Side-chain replacements in a minibinder against a Lasallia pustulata protein

The target is the Nb-arc and tpr domain protein from Lasallia pustulata.

Target sequence, possibly a single domain: MHRRALEGNEKAWGPEHTSTLDTVNRLGDLYADQGKMAEAEAMYRRALEGNEKAWGPEHTSTLNTVHSLGILYADQGKMAEAEAFTRRR

Starting binder sequence: SDERAGRRAAEAMARWLRERGLPSVASAVLRYFRRAARPPVEHPESLLAEAEVAVRTVYRLSPGEPEEERRRLRHYGRILLRFVRRKLAQ

Modelled complex:
């Protein structure tokens, strides 16, 4: 379901449009809910890169992804990375 | 019950986060509540650490709020973590 939405967004606006990046972030949430942590991380990293380019490091969309990725790293036992991400403003 | 209080706390924090444009952080808060509420708990020590990071993230995102709202968020965080700890002690 979310993957079909991603494919539609990529066709309509391209892989780095903010609507596409929002869908990528939500797919990360879905993978995290399923316990698919590597897949969730990949989605959040893609969304982070795109959001930083589109909005800058302090925009709410970027912070949403940064903090979600930090929490995901805690789930993986990567506490140093988790602390680095969760300390962002 | 601890579970009902925990659910309401997680939902209140998630609502606050969504209103601030942080829906993925809200999802994470609800995820850890649901994992604790749903037996069997596969990785109990990891689950507690994850819930603590999620709650701490909410606290870090609140410094621009009035002190009353920050106190309310801390209250919800304590309720959620109490539920998680008690569930894992079972």

All structures and binding outcomes here are computed predictions, and none has been measured.

1. The starting binder is our first reference. Its Arg35, in helix 2, forms a salt bridge with target Asp75 and hydrogen-bonds to the backbone of target Ala32. Which word fits binding after Arg35→Met: stronger or weaker? Prediction: Much weaker. The variant finds no reliable binding position, probably because uncharged methionine cannot reproduce either polar link.

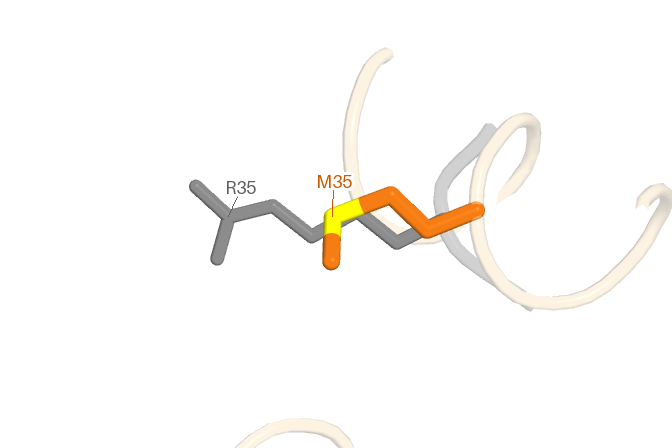
Arg35→Met, with the old binder laid onto the new pose; close-ups show the old side chain gray, the new one orange and any target residues blue. Throughout, dashed lines are the polar contacts of just the one model drawn; some don't hold up in repeat predictions, and the text doesn't count them.

2. Binder Leu22 sits in a loop, against target Thr60, Leu63 and Asn64. If we swap in Leu22→Phe, does the binder hold on any differently? Prediction: Yes, it holds on better. Phenylalanine meets the same residues, and its broad ring may cover them more fully. This variant becomes the reference.

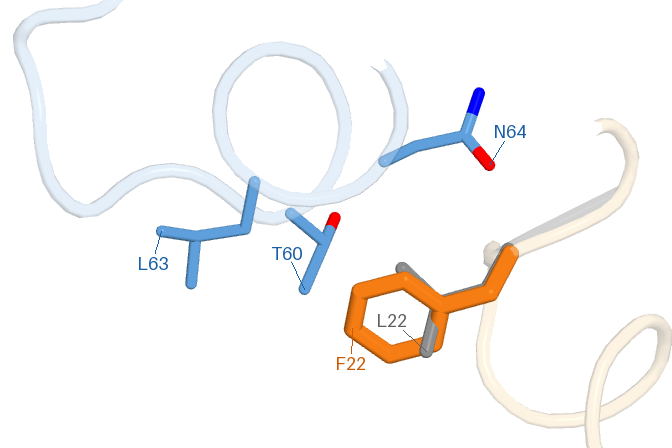
Leu22→Phe beside target Thr60, Leu63 and Asn64.

3. Binder Arg35 still links helix 2 to target Asp75 and Ala32. True or false: compared with the reference, Arg35→Thr changes binding very little. Prediction: False; binding deteriorates sharply. No convincing complex forms. Polar threonine fails as methionine does, which suggests that this site needs arginine's reach and positive charge.

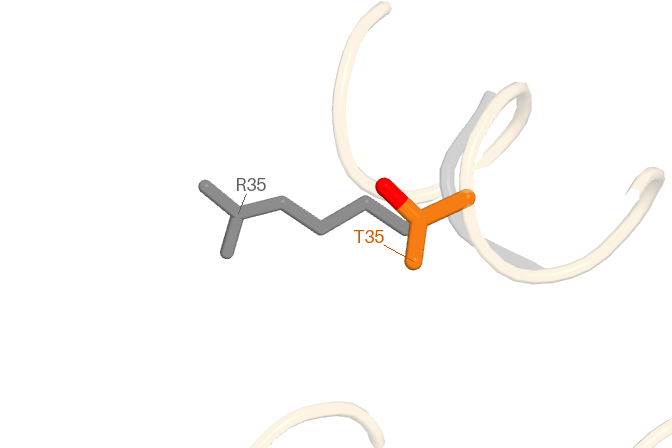
Arg35→Thr, with the old binder superimposed on the new pose.

4. In helix 3, binder Thr57 rests against target His67 and Ile71. Might you tell me whether Thr57→Ser makes a weaker binder? Prediction: Not weaker; stronger, in fact. Serine stays against His67 and adds a hydrogen bond to it, perhaps because dropping the methyl group frees the hydroxyl to turn. Other contacts shift too: target Leu63, for example, now meets binder Leu61 instead of Phe22. Ser57 joins Phe22 in the reference.

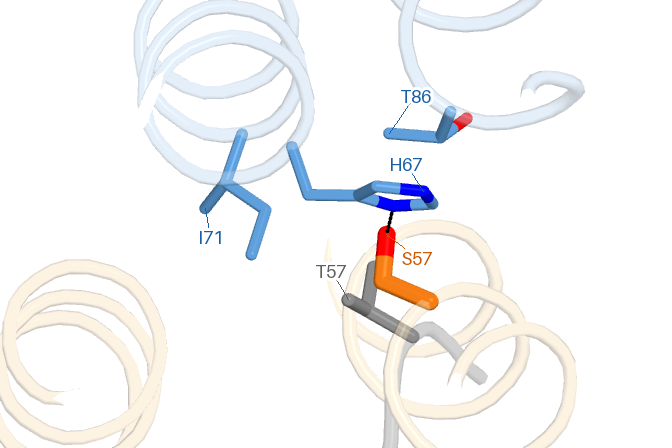
Thr57→Ser beside target His67, Ile71 and Thr86.

5. Binder Ser24, early in helix 2, hydrogen-bonds to target Asp29 and Asn64, and its backbone also bonds to Asn64. Stronger or weaker: which describes the Ser24→Phe variant? Prediction: Far weaker. The binder cannot be placed on the target with any certainty. Phenylalanine has no hydroxyl to offer, and its ring is probably too large for this close polar contact.

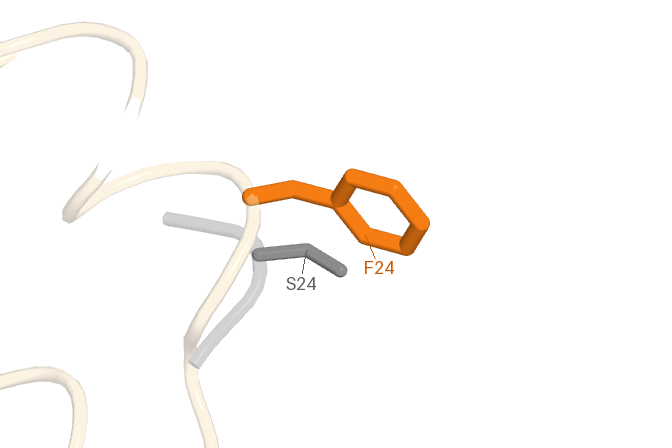
Ser24→Phe, with the old binder overlaid on the new pose.

6. In the binder's loop, Phe22 now lies against target Thr60 and Asn64. Does Phe22→Asn alter the binder's hold? Prediction: Yes, it loses hold badly. No dependable bound arrangement emerges. Although both target neighbours are polar, the likely role of position 22 is to cover their surface, which a small amide does poorly.

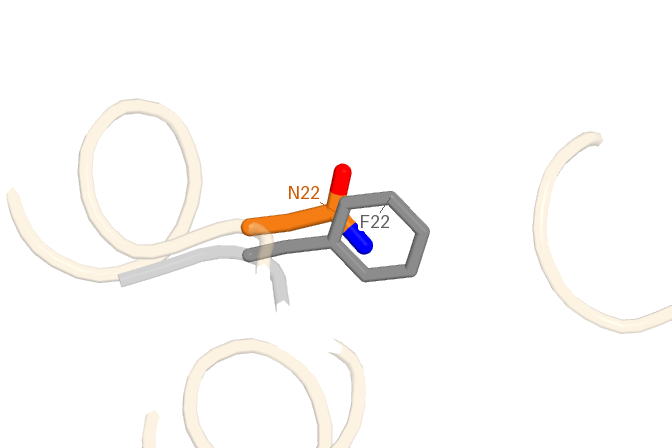
Phe22→Asn, with the old binder aligned to the new pose.

7. Take the same binder Phe22, against target Thr60 and Asn64. True or false: Phe22→Thr leaves binding nearly unchanged. Prediction: False; binding falls steeply. Again there is no settled complex. With phenylalanine ahead of leucine, and asparagine and threonine both failing, the position appears to reward a large hydrophobic side chain.

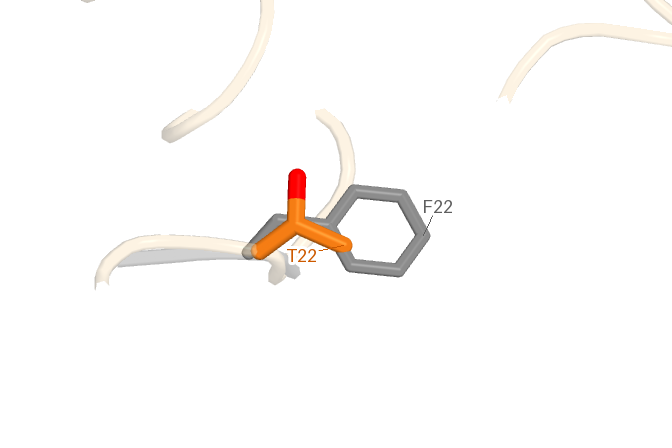
Thr replacing Phe22, with the old binder laid over the new pose.

8. Binder Val53, in helix 3, touches target Ile71, Ala74 and Thr86. I wonder, does Val53→Trp make this a weaker binder? Prediction: Yes, a far weaker one. Tryptophan keeps Ala74 and Thr86 and reaches target Met79, Ala82 and Glu83, but it leaves Ile71, and binder Ala49 loses its contact with Met79. The bulky ring may disturb the fit between the helices, so touching more of the target need not help.

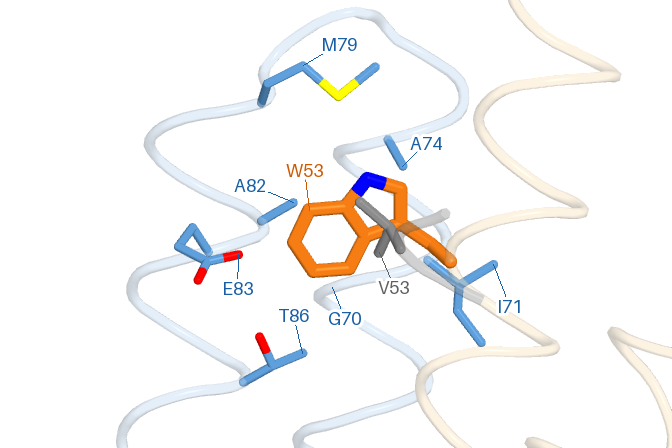
Val53→Trp among target Ile71, Ala74, Met79, Ala82, Glu83 and Thr86.

9. Binder Val25, in helix 2, lies against target Asn64 and hydrogen-bonds to it through the backbone. Choose a word for binding after Val25→His: stronger or weaker? Prediction: Weaker, by a wide margin. The variant has no trustworthy position on the target. Histidine could in principle make the same backbone bond, but its larger, polar ring probably prevents the close approach required.

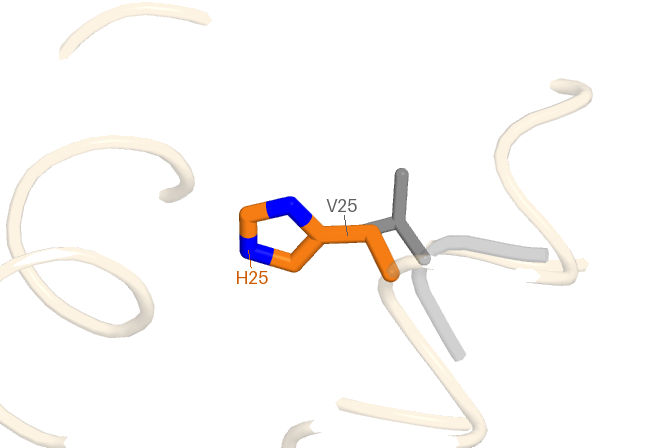
Val25→His, with the old binder superimposed on the new pose.

10. Binder Pro63, in a loop, only grazes target Arg89. If we bring in Pro63→Ala, does the hold change? Prediction: Yes, it improves. Alanine itself makes no lasting target contact. Elsewhere, binder Tyr32 regains target Ile71, binder Arg35 regains its bond to target Ala32, and packing shifts around target His67 and Thr86. A more flexible loop might let the helices settle, but the local contacts do not explain the gain. Ala63 is carried into the reference.

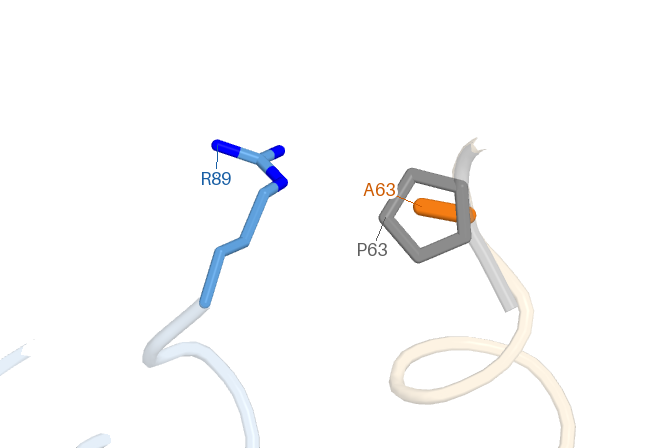
Pro63→Ala with target Arg89.

11. Late in helix 3, binder Leu61 leans on target Leu63 and His67. True or false: Leu61→His makes little difference to binding. Prediction: False; binding worsens greatly. The modelled complex is too uncertain to assign new contacts. Leucine presumably supplies a nonpolar fit that the flat, polar histidine ring cannot match.

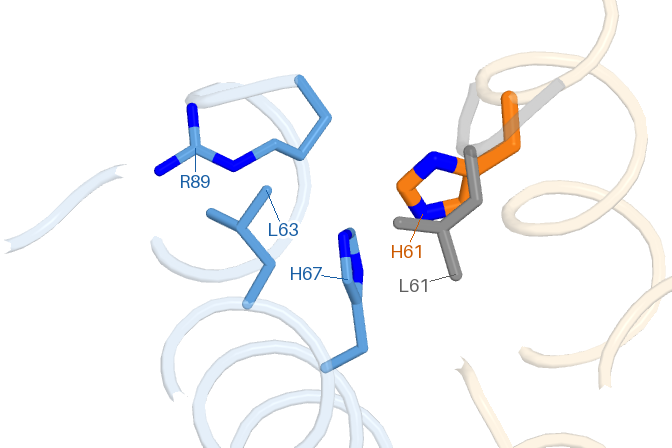
Leu61→His with target Leu63, His67 and Arg89.

12. Binder Ser27, in helix 2, just brushes target Asp29. Could you tell me whether Ser27→His weakens binding? Prediction: Not weaker, just about equivalent. Histidine lies against target Asp29 and Asp33 and hydrogen-bonds to the latter, while binder Arg34 loses its salt bridge to that same Asp33. The gain and loss may cancel, and the reference keeps Ser27.

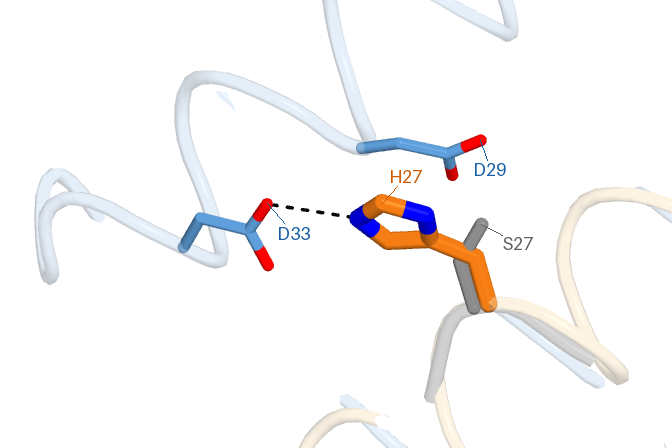
Ser27→His beside target Asp29 and Asp33.

13. Binder Arg31, in helix 2, runs along target Ala32 and Asp33, forming a salt bridge with the aspartate. Is the Arg31→Val variant a stronger or a weaker binder? Prediction: Much weaker. No credible bound position remains. Valine offers nonpolar surface, but the site probably needs a longer side chain that can pair with Asp33.

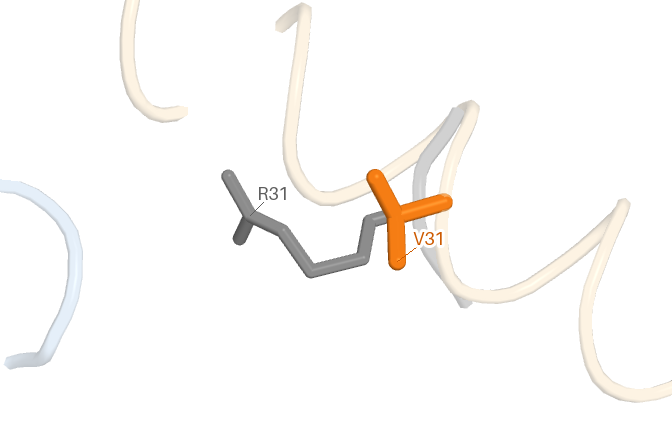
Arg31→Val, with the old binder overlaid on the new pose.

14. Binder Arg60, in helix 3, forms a salt bridge with target Glu83 and hydrogen-bonds to the side chain and backbone of target Thr86, but also lies against the like-charged target Arg87. With Arg60→Trp, does the binder hold on differently? Prediction: Yes, its hold weakens. Tryptophan rests on target Arg88 instead, and binder Arg35 loses its bond to target Ala32. The lost polar links seem to outweigh any relief from repulsion.

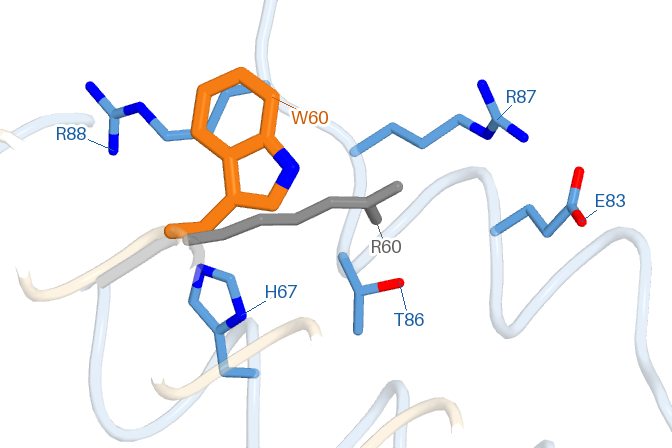
Arg60→Trp with target His67, Glu83, Thr86, Arg87 and Arg88.

15. Return to binder Arg31, against target Ala32 and paired with target Asp33. True or false: Arg31→Gly hardly changes binding. Prediction: False; binding deteriorates severely. The binder again lacks a well-defined place on the target. Glycine may loosen the helix, but since valine also fails, losing the long, charged side chain is the likelier common cause.

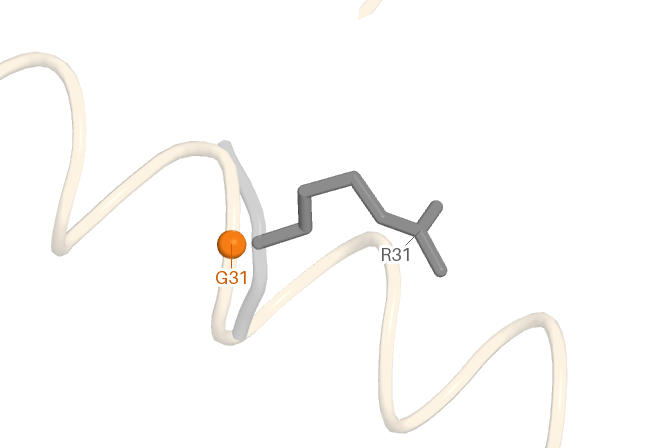
Arg31→Gly, with the old binder aligned to the new pose.

16. In the current reference, binder Val53 contacts target Ile71 and Ala74. Would you say that Val53→Leu makes a weaker binder? Prediction: No, an about equal one. Leucine keeps Ile71 and trades Ala74 for target Ala82 and Thr86. The site apparently accepts a modest increase in size, though not tryptophan's bulk. The reference keeps valine.

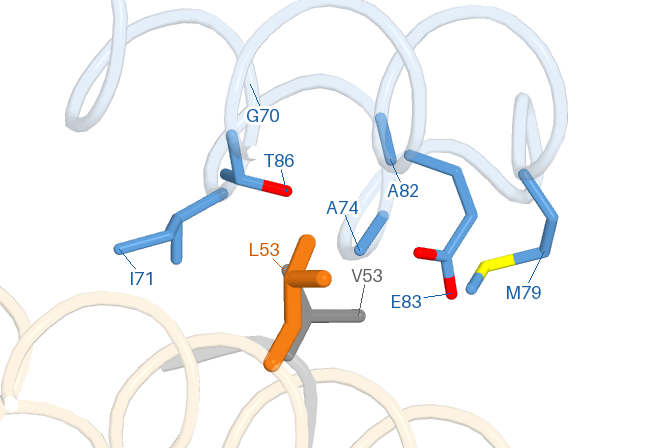
Val53→Leu among target Ile71, Ala74, Ala82 and Thr86.

The best design in the series carries Leu22→Phe, Thr57→Ser and Pro63→Ala, and is predicted to bind far better than the start, with a confidently modelled interface.

Its sequence: SDERAGRRAAEAMARWLRERGFPSVASAVLRYFRRAARPPVEHPESLLAEAEVAVRSVYRLSAGEPEEERRRLRHYGRILLRFVRRKLAQ

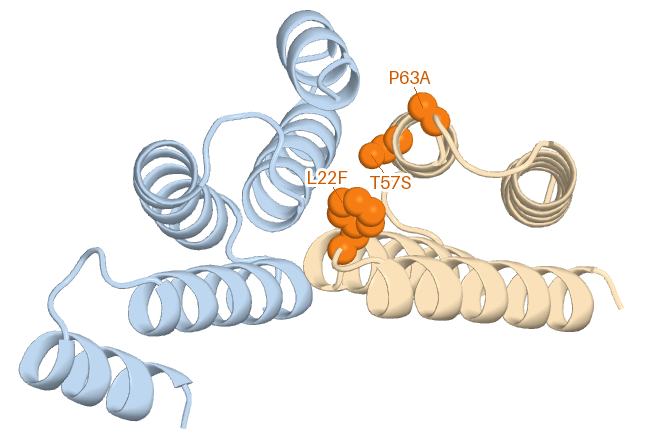
The whole final complex, with the target pale blue, the binder pale orange and the side chains that differ from the start as orange spheres.

What, then, does this target want from a binder? The predictions favor long, positive side chains facing its acidic residues: binder Arg31 at target Asp33, Arg35 at Asp75, and Arg60 at Glu83. Every uncharged replacement tried at these positions lowers predicted binding, most severely at 31 and 35.

They also favor hydrophobic side chains sized to their sites: a broad ring at binder position 22, valine at 25, valine or leucine at 53, and leucine at 61. Small hydroxyl side chains suit the close polar contacts, with binder Ser24 bonding to target Asp29 and Asn64, and binder Ser57 to target His67. Alanine is preferred to proline at binder position 63, perhaps indirectly, while position 27 accepts serine or histidine.

The predictions argue against bulky aromatic rings at binder positions 24 and 53, small polar residues at 22, and histidine at 25 or 61.